Client: The target is the recombination protein NinB from Pseudomonadota.

Target sequence: MSKRIFNLINEQVRRRAQEAIWEAPDGYRVTLCEQTRSLDQNAAQWPYLEGFAKQKQLCINGAMQWVTNDDWKDVLTACWNGEMRMALFDGKVIMMPQRTSNMGKKVFSEWMEFLVAMAAQSEVTPIYKTGPKHDQS

Starting binder sequence: DENSSATAELTKDENGQLHLDIKYQLKPLSEKSNILEIFLNVVAKFVDKILSNPPFAKTLKEIIVRFEKVPAGDGKFYRIFNFRFTFEKQ

The two are predicted to dock like this:
Amino acid sequence: MSKRIFNLINEQVRRRAQEAIWEAPDGYRVTLCEQTRSLDQNAAQWPYLEGFAKQKQLCINGAMQWVTNDDWKDVLTACWNGEMRMALFDGKVIMMPQRTSNMGKKVFSEWMEFLVAMAAQSEVTPIYKTGPKHDQS
Amino acid sequence: DENSSATAELTKDENGQLHLDIKYQLKPLSEKSNILEIFLNVVAKFVDKILSNPPFAKTLKEIIVRFEKVPAGDGKFYRIFNFRFTFEKQ
Repeated sequence: MSKRIFNLINEQVRRRAQEAIWEAPDGYRVTLCEQTRSLDQNAAQWPYLEGFAKQKQLCINGAMQWVTNDDWKDVLTACWNGEMRMALFDGKVIMMPQRTSNMGKKVFSEWMEFLVAMAAQSEVTPIYKTGPKHDQS
Repeated sequence: DENSSATAELTKDENGQLHLDIKYQLKPLSEKSNILEIFLNVVAKFVDKILSNPPFAKTLKEIIVRFEKVPAGDGKFYRIFNFRFTFEKQ
């Protein structure tokens, strides 16, 4: 049982979708729906979050410390949404995660604007994944 | 911080848990203020204060912080933090 999905991003894909509909056996269902945020769009946040992880320390639990890009996502989304929820675990304060994967495109663009602005204010530059140059030379 | 204000209220809920509610209002700040640094510094300040008090630190279960931005005119904003610290029943 094959399922074919066409994301109508250009004319070529539109033509292939049309061909697939005409070639489909009787009784096939055709579904048209809006595309959710793609994995590529969600990926736009991570160079900035990695920039924070490598360039800025977080002061929590009484000390400046390096934290992960996931930790920075939790902190920055809390600052953006105006709400942070924390719990105690093993004698330490931990942040409770916020969901960002369910955001629509409009809400995600507002998040990205905020993230870019906070990076600029914090003198954090994005870090894009290109592989270590020292390993390749 | 002379122009900042703070109020605190301690209550007990239906389940016997204690809630410490703190409202902390900063002086009006411009839109160009480093909001992330302000957010992080204020959160750390109050969390550290609670954790430095052993009876509170021992029973602390949850912290909720709400951060509000209220226009103050002339491109400035009041920054208001509402903390709720929840402590386990003794």

Consultant: All structures and binding effects here are computed predictions, not measurements.

Client: Do Leu51 to Asn and Lys61 to Phe together loosen the binder's hold?

Consultant: Yes, the predicted hold is greatly reduced. Helical Leu51 packs against the target's Leu88, whereas polar Asn only grazes target residues 91 to 93. Strand position 61 makes little contact either way. Losing a hydrophobic contact may matter, but neither mutation is isolated.

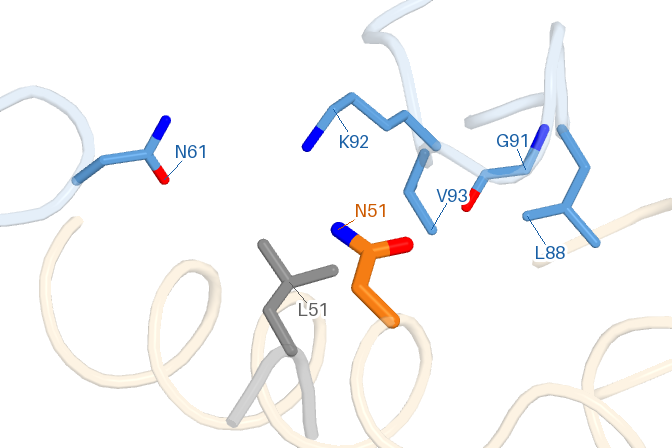
Leu51 to Asn near target Leu88 and Val93, with the old side chain gray, the new one orange and target residues blue. The close-ups each come from a single predicted structure, whose polar contacts are dashed; the text follows the consensus of the predictions, so the two can differ.

Client: Assume Phe39 to Val is introduced. Is binding predicted to drop?

Consultant: No, it stays level. From the binder's helix, Phe39 covers target Ala78, Cys79 and Met84. The smaller Val keeps only Cys79, but the binder's Val43 picks up Met84, which may compensate.

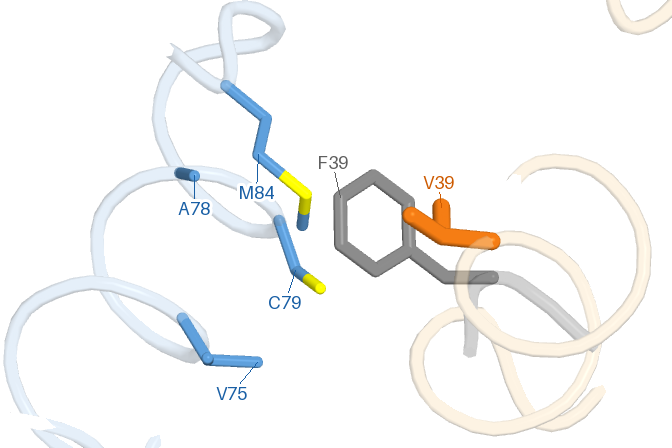
Phe39 to Val beside target Ala78, Cys79 and Met84.

Client: Do Leu36 to His and Val47 to Phe make a better or a worse binder?

Consultant: A far worse one, by prediction. In the parent sequence, Leu36 sits against the target's hydrophobic Phe52, Leu76 and Cys79, while Val47 skims target Met86 and Val93. Polar His may suit that patch poorly, but the variant cannot be placed reliably, so its contacts are unknown.

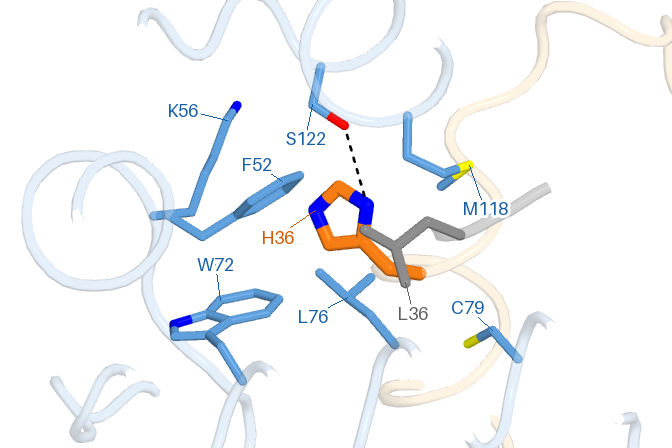
Leu36 to His among target Phe52, Leu76 and Cys79.

Client: Do Phe39 to Gln and Arg66 to Phe render the binder less effective?

Consultant: Yes, it is predicted to be less effective. Gln39 gives up the ring's packing and merely brushes target Cys79. On the binder's strand, Phe66 still lies against target Glu83 but cannot form Arg's salt bridge. Binder Glu37 also loses its salt bridge to target Lys56. Either mutation could be responsible.

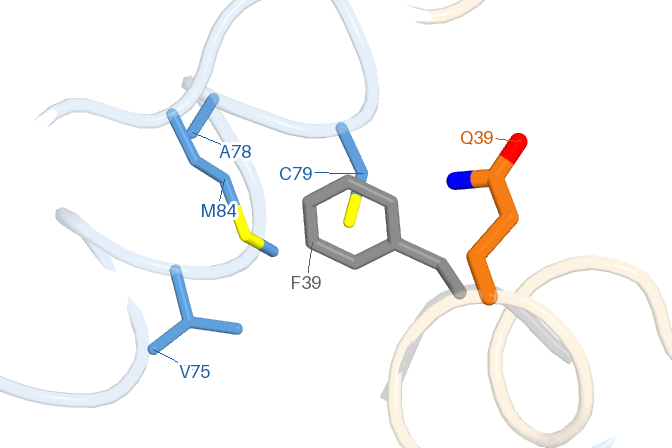
Phe39 to Gln near target Ala78, Cys79 and Met84.

Client: My colleague thinks the Val47 to Met variant binds more poorly than the parent sequence. Is that true?

Consultant: No, predicted binding is comparable. Val47 lightly touches target Met86 and Val93, and Met only grazes the latter, suggesting a peripheral position.

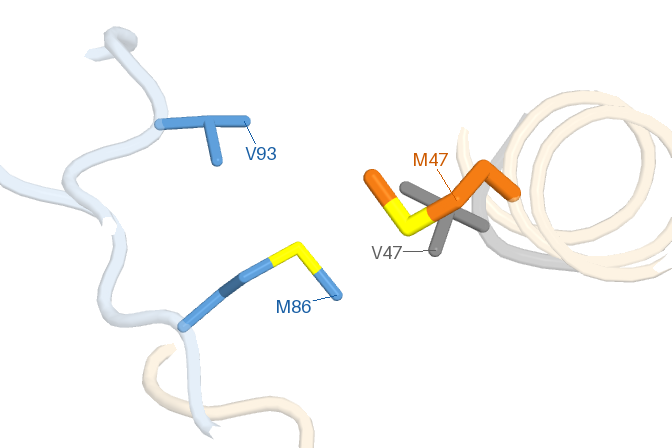
Val47 to Met beside target Met86 and Val93.

Client: Does the Phe67 to Met variant bind more tightly or more loosely?

Consultant: More tightly, in the prediction, and it becomes the parent sequence. Both strand residues pack against target Gly82 and hydrogen-bond to its backbone. Binder Ile35 gains contact with target Cys79. Flexible Met may let the helix settle better, though the contacts at 67 don't explain the gain.

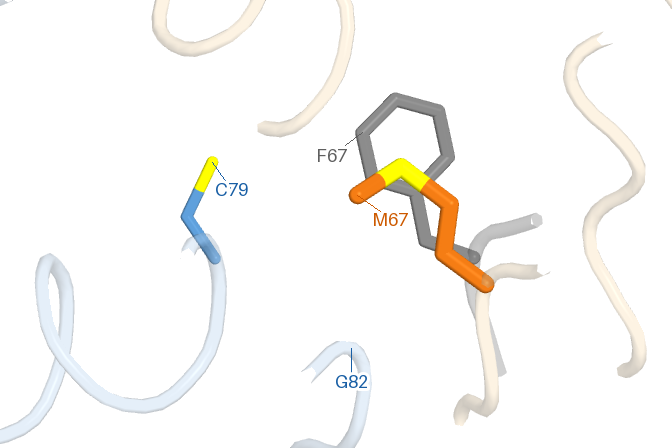
Phe67 to Met beside target Cys79 and Gly82.

Client: Does Val65 to Tyr reduce how well the binder holds on?

Consultant: Yes, the modelled hold is much weaker. Val65 pairs with target Met84 through a backbone hydrogen bond. Tyr keeps that bond and adds packing on target Gly82, Glu83 and Met84. The extra contact brings no benefit, perhaps because the ring crowds the paired strands.

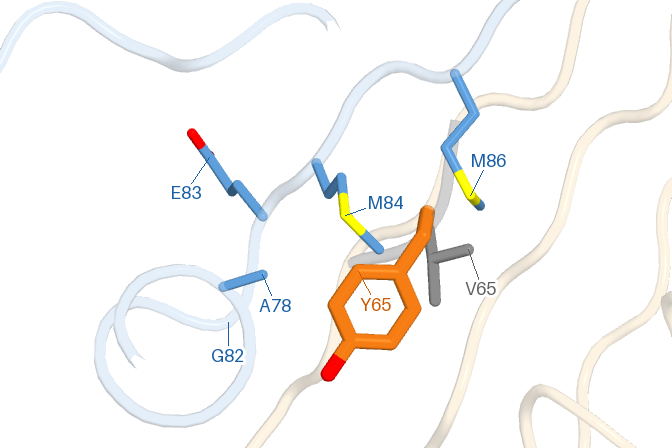
Val65 to Tyr near target Gly82, Glu83 and Met84.

Client: Suppose Ser33 to Val is introduced. Does binding drop?

Consultant: No, it is predicted to stay level. Either residue in this binder loop scarcely reaches target Gln121, so a hydrophobic side chain has little to grip.

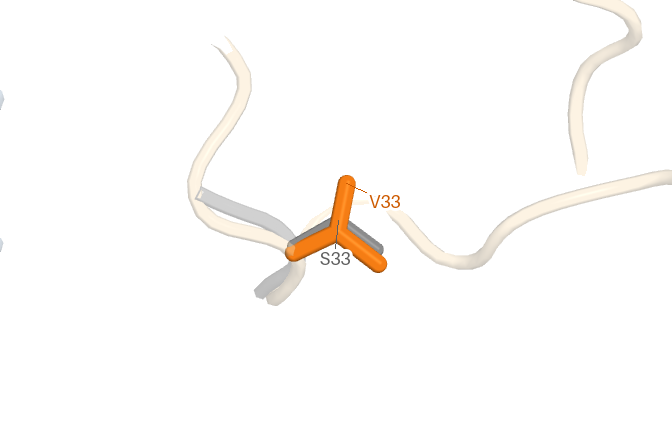
Ser33 to Val, with no target residue close enough to be drawn.

Client: Is the binder better or worse with Leu36 to Ile and Lys61 to Trp?

Consultant: Far worse, as computed. Ile36 keeps Leu's contacts with target Leu76, Cys79 and Met118 but trades target Phe52 for Trp72. Trp61 loses the backbone hydrogen bond to target Leu88 that Lys makes in the current parent sequence, and binder Glu37 loses its salt bridge. Altered branching at 36 or bulk at 61 could be the cause.

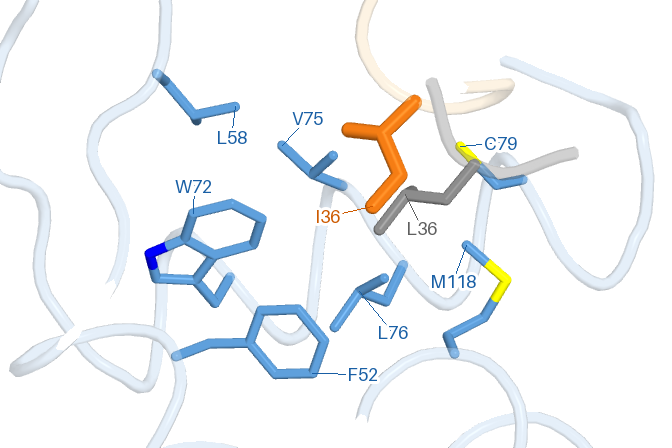
Leu36 to Ile among target Phe52, Trp72, Leu76, Cys79 and Met118.

Client: Do Val47 to Ile and Ile64 to Leu leave the binder less effective?

Consultant: No, it is predicted to be equally effective. Ile47 now packs on target Met86 and strand residue Leu64 on target Arg85, where both contacts were faint. Filling out these margins seems to add little.

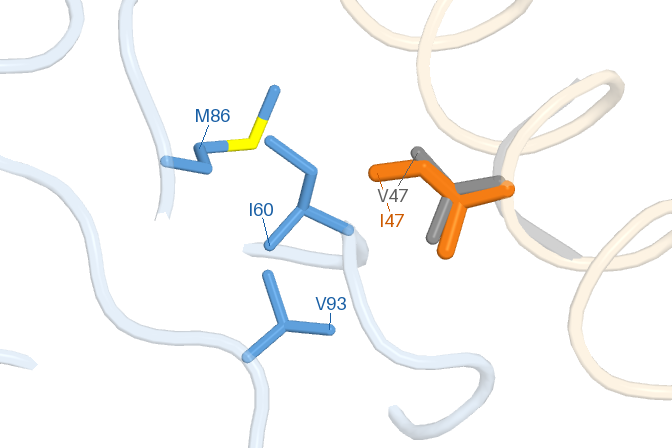
Val47 to Ile near target Ile60, Met86 and Val93.

Client: Is my colleague right that Phe39 to Trp with Arg66 to Lys binds more poorly?

Consultant: No, modelled binding is comparable. Trp39 keeps target Cys79 and Met84 and trades Ala78 for Gly82 and Glu83, while binder Ile35 and Leu36 lose Cys79 and binder Met67 stops packing on Gly82. The larger ring seems to displace its neighbours. Lys66 touches target Glu83 without Arg's salt bridge.

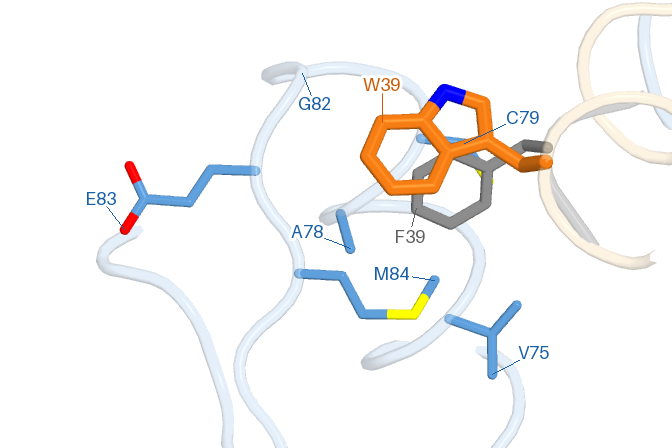
Phe39 to Trp beside target Cys79, Gly82, Glu83 and Met84.

Client: Does Phe39 to Trp with Lys61 to Glu bind more tightly or more loosely?

Consultant: Neither; it is expected to bind about as well. Trp39 makes the same exchanges. Glu61 keeps the backbone bond to target Leu88 despite the reversed charge, so a positive charge there appears unnecessary.

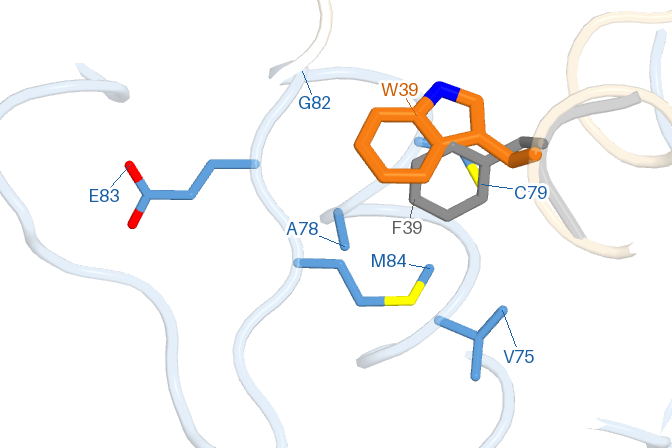
Phe39 to Trp near target Ala78, Cys79 and Met84.

Client: Do Asp1 to Ser and Arg66 to Lys weaken the hold?

Consultant: No, the predicted hold becomes firmer, and both mutations join the parent sequence. Binder position 1 has no lasting target contact before or after. Lys66 still packs on target Glu83 but drops the salt bridge, which therefore looks dispensable. The contacts don't explain the improvement, and neither mutation can be credited alone.

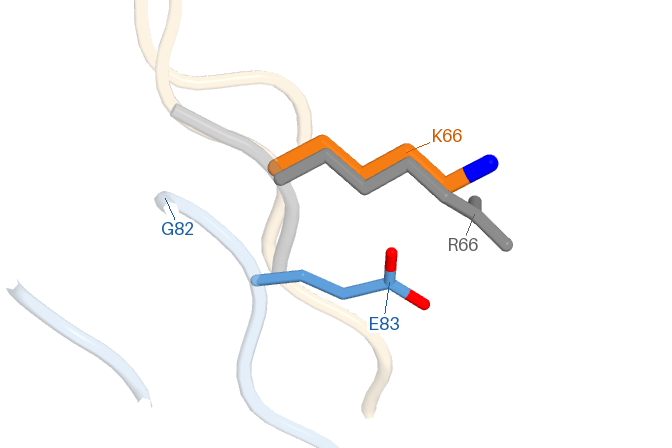
Arg66 to Lys beside target Gly82 and Glu83.

Client: Assume Leu40 to Lys and Lys61 to Leu. Is binding predicted to drop?

Consultant: Yes, sharply. Lys40 keeps Leu's contacts with target Leu58 and Trp72, but brings a charge to that hydrophobic surface, near target Lys56. Leu61 loses the backbone bond to target Leu88. Binder Glu37 also loses its salt bridge, and binder Val43 its packing on target Met86. Both mutations are plausible causes.

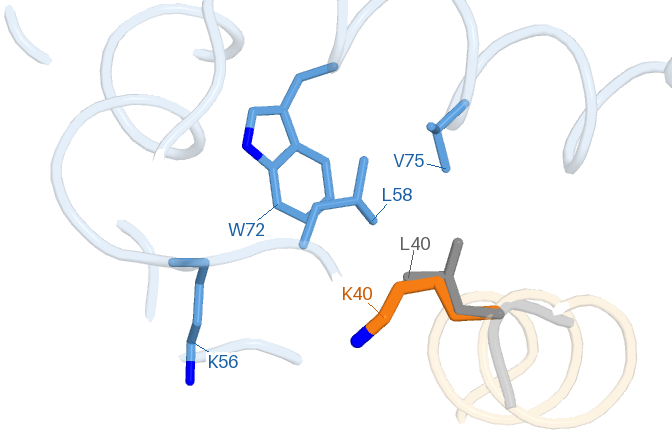
Leu40 to Lys among target Lys56, Leu58 and Trp72.

Client: Do Asn34 to Asp and Leu36 to Gln give a better or a worse binder?

Consultant: A much worse binder, the predictions say. Loop residue 34 loses only a faint touch on target Gln121. Gln36 keeps target Leu76 but abandons Phe52, Cys79 and Met118, and binder Leu40 loses target Trp72. A polar amide in this hydrophobic patch is the likelier cause, though it isn't isolated.

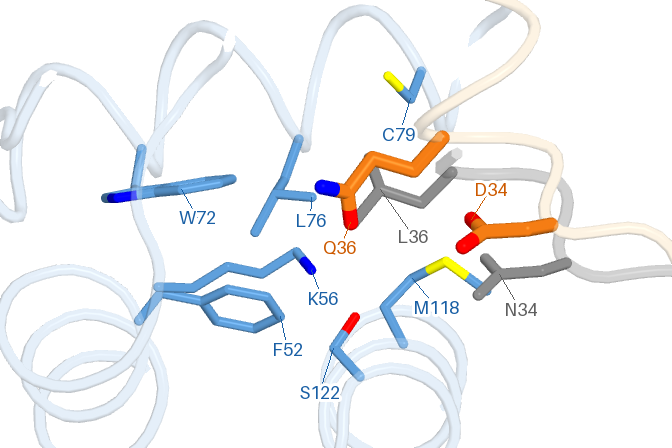
Leu36 to Gln, with Asn34 to Asp, near target Phe52, Leu76, Cys79 and Met118.

Client: Do Ala44 to Ser and Tyr78 to Leu make the binder less effective?

Consultant: No, equally effective as modelled. Helical Ala44 has no stable target contact, whereas Ser packs on target Cys59 and Ile60 and hydrogen-bonds to the backbone of target Gly62. That bond may only replace one to water. Binder strand position 78 stays out of contact.

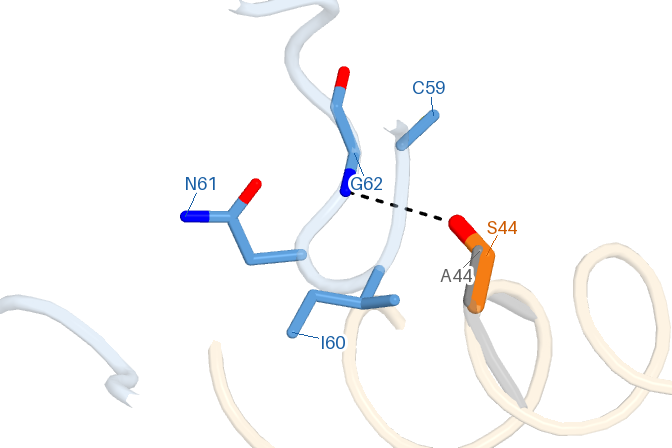
Ala44 to Ser beside target Cys59, Ile60 and Gly62.

Client: My colleague expects Ser33 to Val to bind more poorly than the current parent sequence. Is that so?

Consultant: No, predicted binding is again comparable. Val, like Ser, only skims target Gln121.

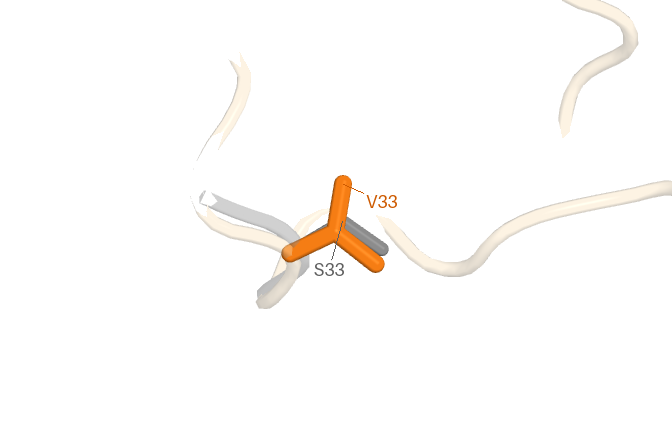
Ser33 to Val, with no target residue near enough to show.

Client: Does the Val43 to Trp variant bind more tightly or more loosely?

Consultant: Much more loosely, by prediction. Helical Val43 rests on target Met86. Trp adds target Met84, but binder Ile35 and Leu36 lose target Cys79, and Leu36 also loses target Met118. The bulky ring probably shifts the helix out of its seat.

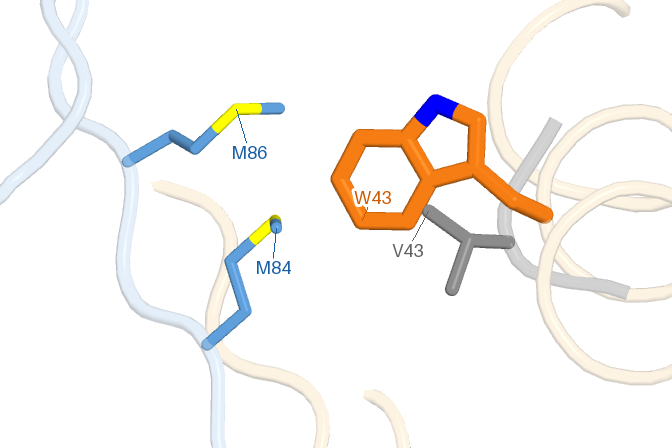
Val43 to Trp against target Met84 and Met86.

Client: Which design is best overall?

Consultant: The one carrying Asp1 to Ser, Arg66 to Lys and Phe67 to Met. It is predicted to bind better than the start, with a confidently modelled interface.

Final sequence: SENSSATAELTKDENGQLHLDIKYQLKPLSEKSNILEIFLNVVAKFVDKILSNPPFAKTLKEIIVKMEKVPAGDGKFYRIFNFRFTFEKQ

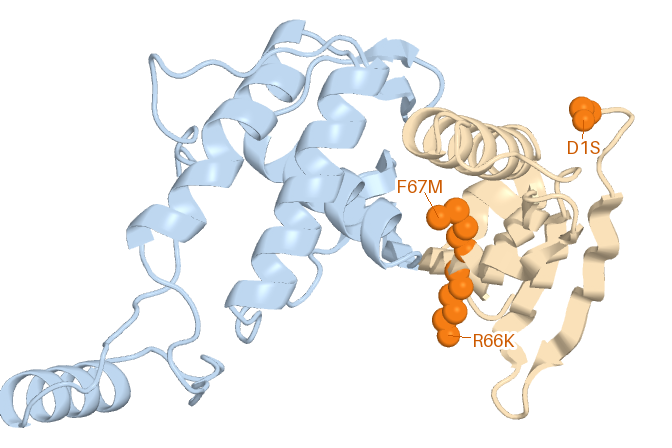
The final complex, with the target pale blue, the binder pale orange and side chains that differ from the start as orange spheres.

Client: What does this target want from a binder?

Consultant: The predictions favor a hydrophobic helix face beside a paired strand. On the binder's helix, Ile35, Leu36 and Leu40 cover the target's Phe52, Leu58, Trp72, Leu76, Cys79 and Met118, while Glu37 forms a salt bridge with target Lys56. Position 39 accepts hydrophobic residues from Val to Trp, but 43 favors a compact one.

On the binder's strand, residues 61, 63, 65 and 67 bond to the backbone of target Leu88, Met86, Met84 and Gly82, and Glu62 pairs with target Arg85. The predictions favor Val over Tyr at 65 and Met over Phe at 67, and accept Lys or Glu at 61.

They argue against large rings at 43 and 65. Less certainly, since these mutations came in pairs, they disfavor replacing Leu36, placing polar residues at 39, 40 or 51, and putting large hydrophobic residues at 61. Extra contacts alone are no guide to better predicted binding.